# Minibinder edits against a Comamonadaceae toxin

Target, a toxin from Comamonadaceae: MSSGYALSPLAQADLSDIWDYSYSQWGAGLADAYVLAIHEACEGLVTAMANGRLAGQSAEHIRVGYRKQIVGSHLVFFTCKLMGAVDVVRILNQRMDVAAHF

Starting binder, 76 residues: MKNPMAEKILKELKKRRTSPAVMLAIWIRRELKENGSISAETIRKLVKRLENSSPSIREQYKPEFPEFYRLIDENE

Computed backbone of the complex, before any changes:
Amino acid sequence: MSSGYALSPLAQADLSDIWDYSYSQWGAGLADAYVLAIHEACEGLVTAMANGRLAGQSAEHIRVGYRKQIVGSHLVFFTCKLMGAVDVVRILNQRMDVAAHF
Amino acid sequence: MKNPMAEKILKELKKRRTSPAVMLAIWIRRELKENGSISAETIRKLVKRLENSSPSIREQYKPEFPEFYRLIDENE
Repeated sequence: MSSGYALSPLAQADLSDIWDYSYSQWGAGLADAYVLAIHEACEGLVTAMANGRLAGQSAEHIRVGYRKQIVGSHLVFFTCKLMGAVDVVRILNQRMDVAAHF
Repeated sequence: MKNPMAEKILKELKKRRTSPAVMLAIWIRRELKENGSISAETIRKLVKRLENSSPSIREQYKPEFPEFYRLIDENE
């Protein structure tokens, strides 16, 4: 039975912040659509792993076992667990000094 | 305060770590921020909107939606 992805407490806060910023810039409709796009990208990681594909790109220079996936202007940092589970550890803007947030 | 229900629901949603739980929590917090309060009926409408927001949310997290309704019912 495949499992989906789970958001760490910090990734939950990241996503909330992303929604709030997007809402302030473009309104609720576009904010919802952007957060849903991030969700769909995360489900794509689960699907890729279920099909035997190595999803995203290595982020091991940040931490061993970390991978990253670009979605819009953000990077989804994740780890892969047994049975194809994906743990999303952070969702950070591409222009941030990402090492400082780990 | 008029929002103890919402705070208890938000606490329970935080434990789930799933995208629908996080999105529902985001929408509840926004309603509280904009309106100062939220009713159980409004939260139920948000749950339905979330369920219908994308096929992947509905299909991959199908068992969660009855649990969200139960959570609202238990804290109303």

The target site comprises a strand (Tyr5 to Leu7) and two helical stretches (Pro9 to Tyr23 and Asp32 to Glu43). Binder Arg17 pairs with the strand, the binder's second helix lies against the target's helices, and binder Ser54 and Ser56 hydrogen-bond near target Glu40. All structures and effects on binding here are computed, not measured.

## 1. S19A + V22A

Introducing S19A + V22A increases the binder's predicted affinity. In the second helix, residue 19 shifts from target His39 to Tyr5, while residue 22 gives up packing on target Gln12 and Leu15 and only grazes Leu7 and Leu15. Alanine favors helices and may allow a closer fit, though neither edit can be credited alone. Both carry forward.

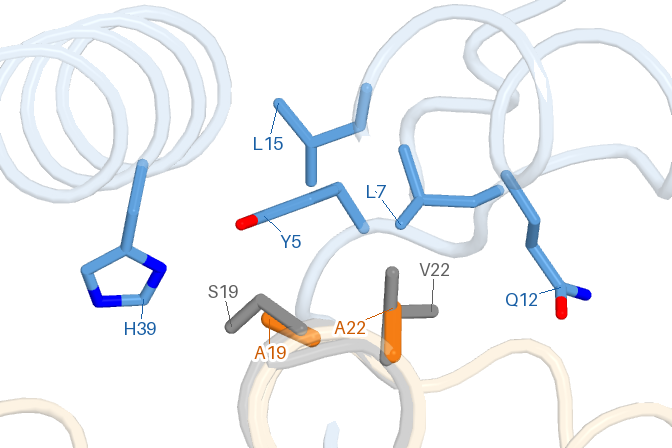
S19A + V22A near target Tyr5, Leu15 and His39, with old side chains gray, new ones orange and target residues blue. Each close-up shows one of several predicted models, with close polar atoms joined by dashes; only those that persist from model to model count as bonds in the text.

## 2. R17Y

Next to the best design so far, the R17Y variant is predicted to bind worse. This loop residue keeps its backbone pairing with target Leu7, but loses a second hydrogen bond to that backbone and trades packing on Ala6 and Leu7 for Pro9. Arginine's long, hydrogen-donating side chain probably suits the strand edge better.

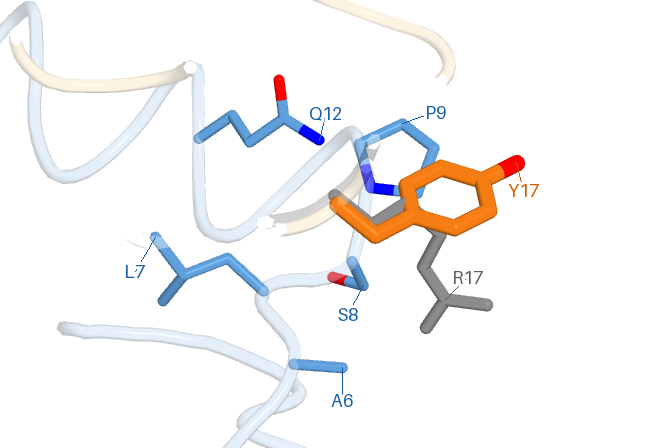
R17Y beside target Ala6, Leu7 and Pro9.

## 3. W27Y

Carrying W27Y, the binder is expected to be weaker than the best design so far. Tyrosine keeps the second helix's hydrogen bond to target Asp32 and packs on Trp19 and Asp32, while binder Gln60 gains a bond to target Glu43. These contacts do not explain the loss.

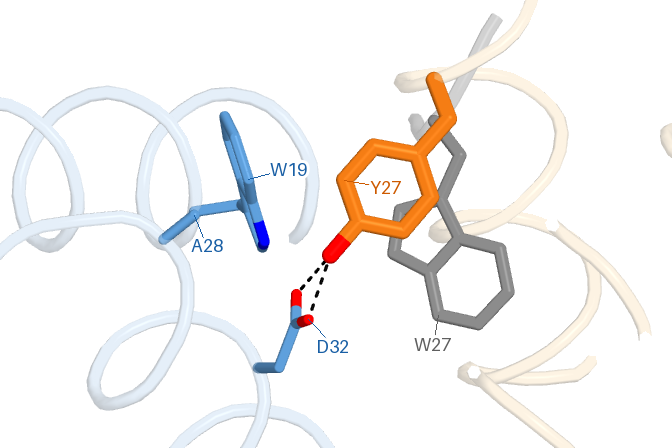
W27Y beside target Trp19 and Asp32.

## 4. K14L + I26V + R30Q

After K14L + I26V + R30Q, the binder shows a large loss in predicted affinity. It can no longer be placed reliably on the target. Previously, binder Lys14 bonded through its backbone to target Gln12, Ile26 packed on Leu15, Ser16 and Trp19, and Arg30 on Trp19 and Tyr23. Shortening both side chains over target Trp19 may be the cause.

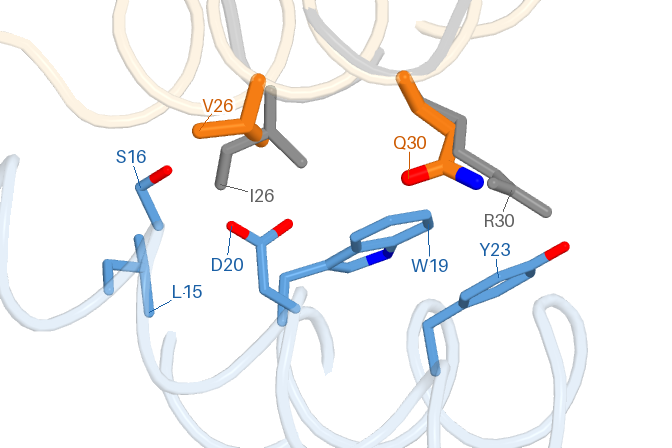
R30Q and I26V laid onto the earlier design's pose, near target Trp19 and Tyr23.

## 5. S56G + I57L + Q60M

Introducing S56G + I57L + Q60M into the fourth helix sharply decreases predicted affinity. Glycine has no hydroxyl to bond with target His39 and Glu40, Leu57 only brushes His39, and Met60 finds no lasting partner. Elsewhere, the binder loses contacts with target Gln12 and Leu7 and gains others with Leu36 and Asp20, suggesting that it has shifted.

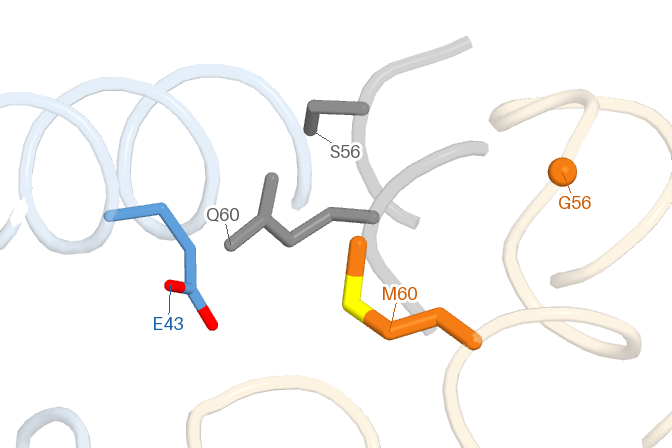
Q60M and S56G with target Glu43, the old binder laid onto the new pose.

## 6. I26V + R30D

Next to the best design so far, the I26V + R30D variant is predicted to bind far worse. No dependable bound structure emerges. Valine offers target Trp19 less surface, and aspartate replaces a long cation suited to aromatic rings with a short anion near target Asp20. As in design 4, the effects at positions 26 and 30 cannot be separated.

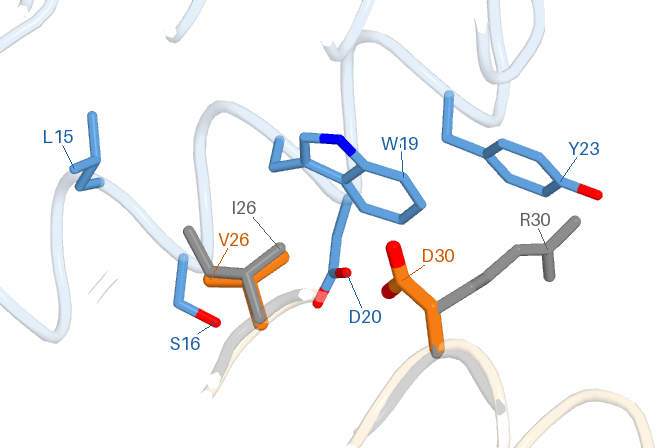
R30D and I26V laid onto the earlier design's pose, near target Trp19, Asp20 and Tyr23.

## 7. A19I + Q60I

Carrying A19I + Q60I, the binder is expected to be about as strong as the best design so far. Ile19 bonds to target Tyr5 through the backbone and packs on Tyr5, Leu7, Leu15, Val35, Ile38 and His39, while binder residue 60 loses its faint contacts. The extra hydrophobic packing brings no net benefit, so alanine stays.

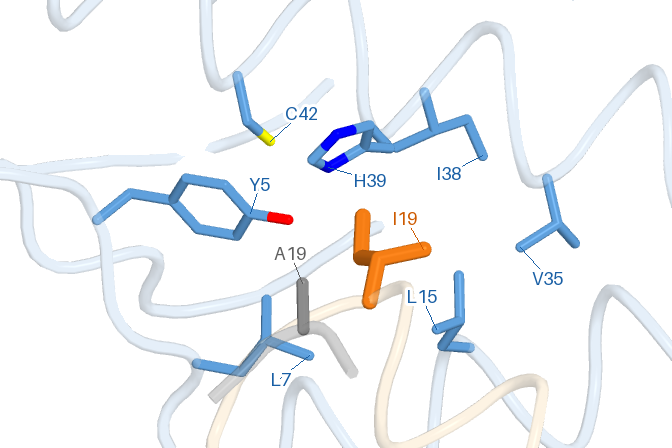
A19I among target Tyr5, Leu7, Leu15, Val35, Ile38 and His39.

## 8. R17L

After R17L, computed affinity falls far below that of the best design so far. Like tyrosine, leucine keeps the backbone pairing with target Leu7 and packs on Pro9, but loses the additional hydrogen bond and the packing on the strand. Both results suggest that arginine's side chain matters here.

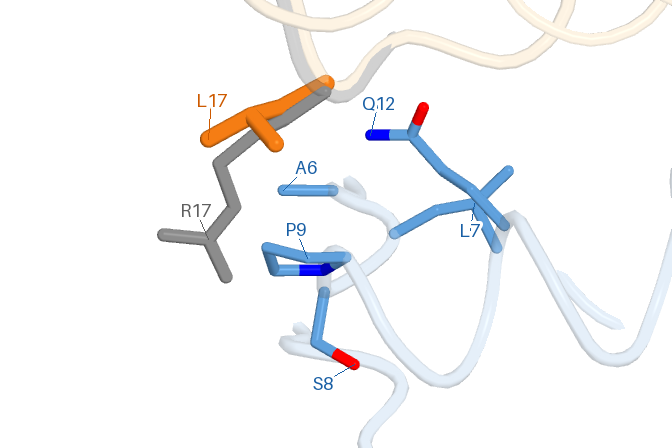
R17L beside target Ala6, Leu7 and Pro9.

## 9. S56K + R58E + Q60K

Introducing S56K + R58E + Q60K greatly decreases predicted affinity. The binder's position becomes uncertain. Of these fourth-helix residues, Ser56 had hydrogen-bonded to target His39 and Glu40, Arg58 had no lasting contact, and Gln60 had only faint ones. Losing the serine is a plausible cause, as in design 5.

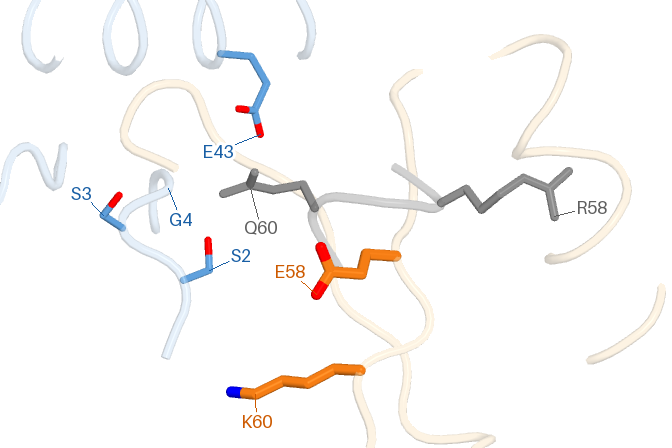
Q60K and R58E laid onto the earlier design's pose, near target Ser2, Ser3 and Glu43.

## 10. Y61W

Next to the best design so far, the Y61W variant is predicted to bind about equally well. The fourth helix loses tyrosine's hydrogen bond to target Glu43, and tryptophan makes no lasting contact. That bond appears dispensable, but the edit is not kept.

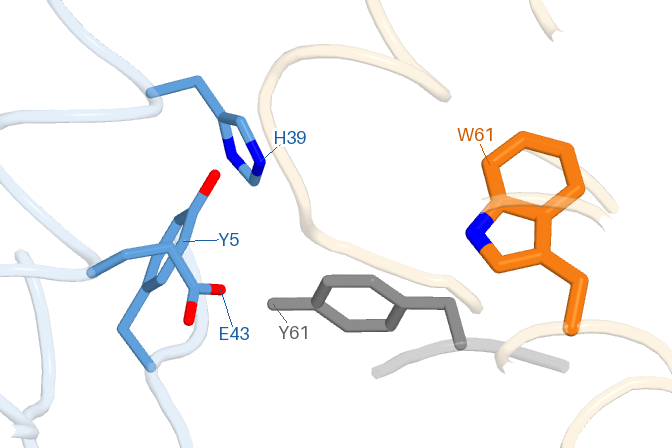
Y61W near target Tyr5, His39 and Glu43.

## 11. K14V

Carrying K14V, the binder is expected to be stronger than the best design so far. This first-helix residue bonds to target Gln12 through its backbone both before and after, so the contacts leave the gain unexplained. Val14 carries forward.

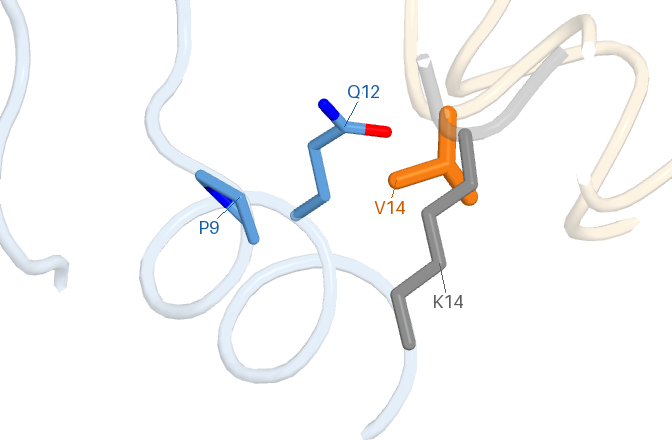
K14V beside target Pro9 and Gln12.

## 12. R49K

After R49K, predicted affinity is roughly level with the best design so far. Lysine preserves the third helix's salt bridge to target Asp32, so either cation seems adequate. Binder Ala19 and Ser56 pick up contacts with target Tyr5 and His39, respectively. The edit is not adopted here.

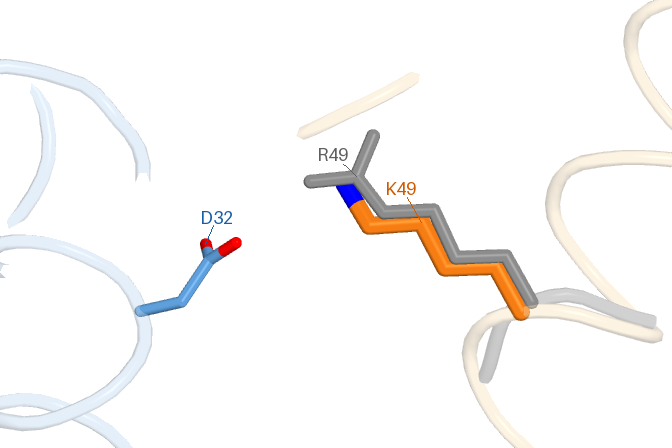
R49K beside target Asp32.

## 13. T18V + A19L + Y61W

Introducing T18V + A19L + Y61W sharply decreases predicted affinity. Loop residue Val18 only skims target Ser3 and Leu7, Leu19 adds target Tyr5 to its His39 packing, and Trp61 loses a faint His39 contact. Y61W was neutral earlier, which casts suspicion on the other edits, but the contacts offer no clear cause.

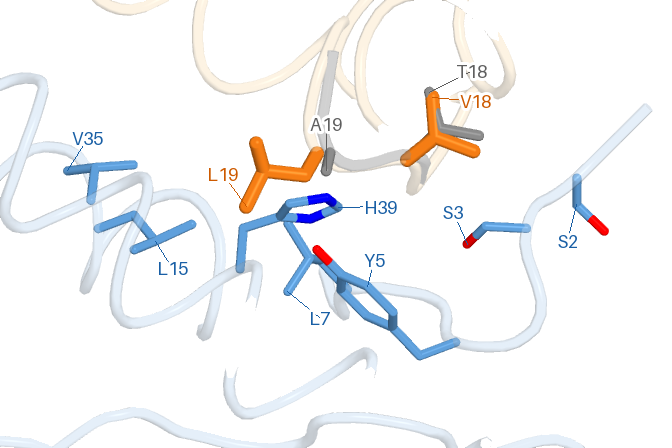
A19L and T18V near target Tyr5, Leu7 and His39.

## 14. R29A + Q60H

Next to the best design so far, the R29A + Q60H variant is predicted to bind about as well. Binder residue 29 has no lasting target contact in either form. His60 turns a light touch on target Glu43 into a hydrogen bond, without net benefit. Neither edit is kept.

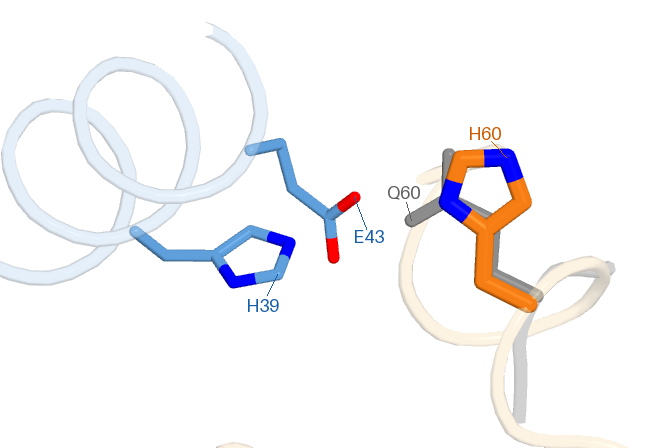
Q60H beside target His39 and Glu43.

## 15. R17Y + T18M + E34F

Carrying R17Y + T18M + E34F, the binder is expected to be far weaker than the best design so far. Its placement is unreliable. Binder Thr18 and Glu34 had little or no target contact, whereas Arg17 held the strand at target Leu7. R17Y was unfavorable alone and probably contributes.

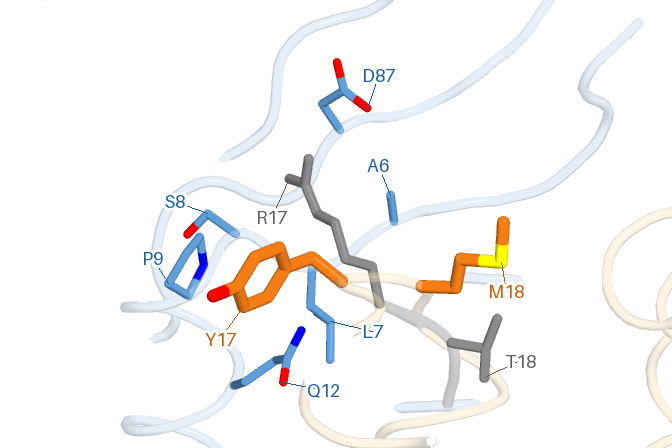
R17Y and T18M near target Ala6, Leu7 and Pro9.

## 16. R30K + R49K + Q60K

After R30K + R49K + Q60K, the binder shows a gain in predicted affinity. Lys30 still packs on target Trp19 and Tyr23, and Lys49 still pairs with target Asp32. Lys60 now packs on target Glu43 and forms a salt bridge with it, while binder Ser56 regains its bond to target His39. The new charge pair may help, although it is not tested alone. All three edits carry forward.

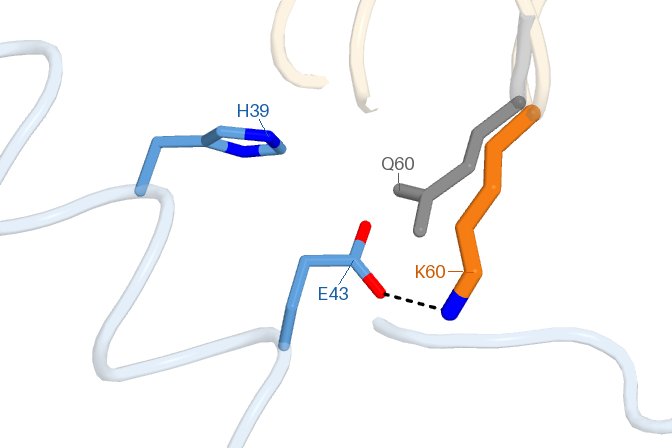
Q60K beside target His39 and Glu43.

## 17. V14Q + A19V + K60R

Introducing V14Q + A19V + K60R greatly decreases predicted affinity. Gln14 keeps the backbone bond to target Gln12, Val19 packs on target Tyr5 as well as His39, and Arg60 keeps the salt bridge to target Glu43. The contacts do not account for the drop, though giving up the favorable Val14 may contribute.

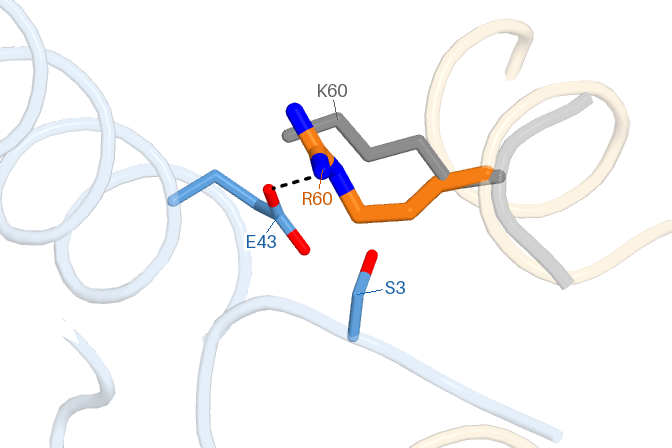
K60R near target Ser3 and Glu43.

## 18. I26R + K30F

Next to the best design so far, the I26R + K30F variant is predicted to bind far worse. Arg26 loses target Leu15, reaches Val35 and forms a salt bridge with Asp32. Phe30 still packs on target Trp19 and Tyr23. Placing a charge in a largely hydrophobic patch, or removing one near target Asp20, may outweigh the new bridge.

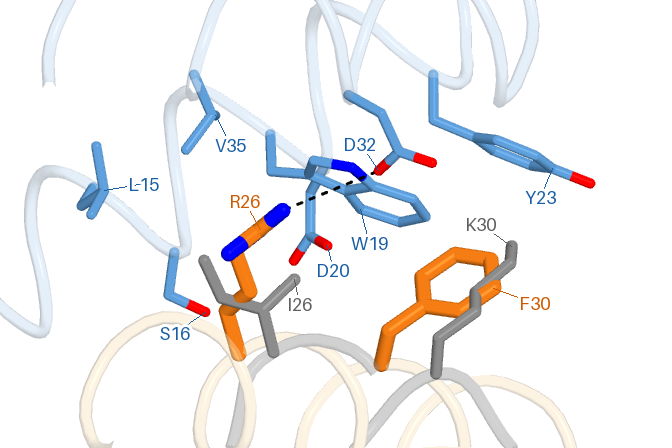
I26R and K30F near target Leu15, Trp19, Tyr23 and Asp32.

## 19. A19R + K33L + E34M

Carrying A19R + K33L + E34M, the binder is expected to be far weaker than the best design so far. No trustworthy complex is obtained. The edits remove binder Lys33's salt bridge to target Asp20 and binder Glu34's hydrogen bond to target Tyr23, and put a bulky cation where alanine met target His39. Any of these could be responsible.

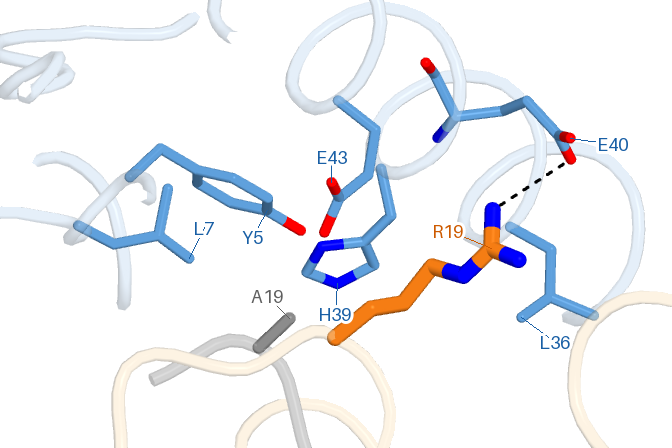
A19R near target Tyr5, His39 and Glu40.

## What the predictions favor

The best overall is design 16, which combines K14V + S19A + V22A + R30K + R49K + Q60K. It has a confidently modelled interface and is predicted to bind far better than the start.

Final sequence: MKNPMAEKILKELVKRRTAPAAMLAIWIRKELKENGSISAETIRKLVKKLENSSPSIREKYKPEFPEFYRLIDENE

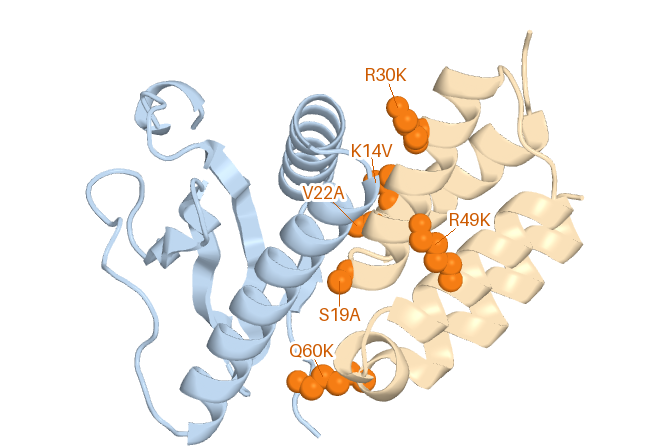
The final complex, with the target pale blue, the binder pale orange and side chains that differ from the start as orange spheres.

The predictions favor a hydrophobic second helix flanked by polar contacts. Binder Met23 covers target Val35 and Leu36, while Ile26, Trp27 and a long cation at 30 surround target Trp19. Alanines at binder 19 and 22 work well together; no design with a larger residue at 19 improves on them, although isoleucine is tolerated.

At the edges, the favored binder residues are Arg17 against the target Leu7 backbone, valine at 14, and Ser56 bonding to target His39 and Glu40. Binder lysines 33, 49 and 60 complement target Asp20, Asp32 and Glu43, with arginine serving equally at 49.

The clearest edits to avoid are replacing binder Arg17 with tyrosine or leucine, and Trp27 with tyrosine. Every design that replaces Ile26 or Ser56 also fares much worse, though always alongside other edits. Added contacts alone do not ensure higher predicted affinity.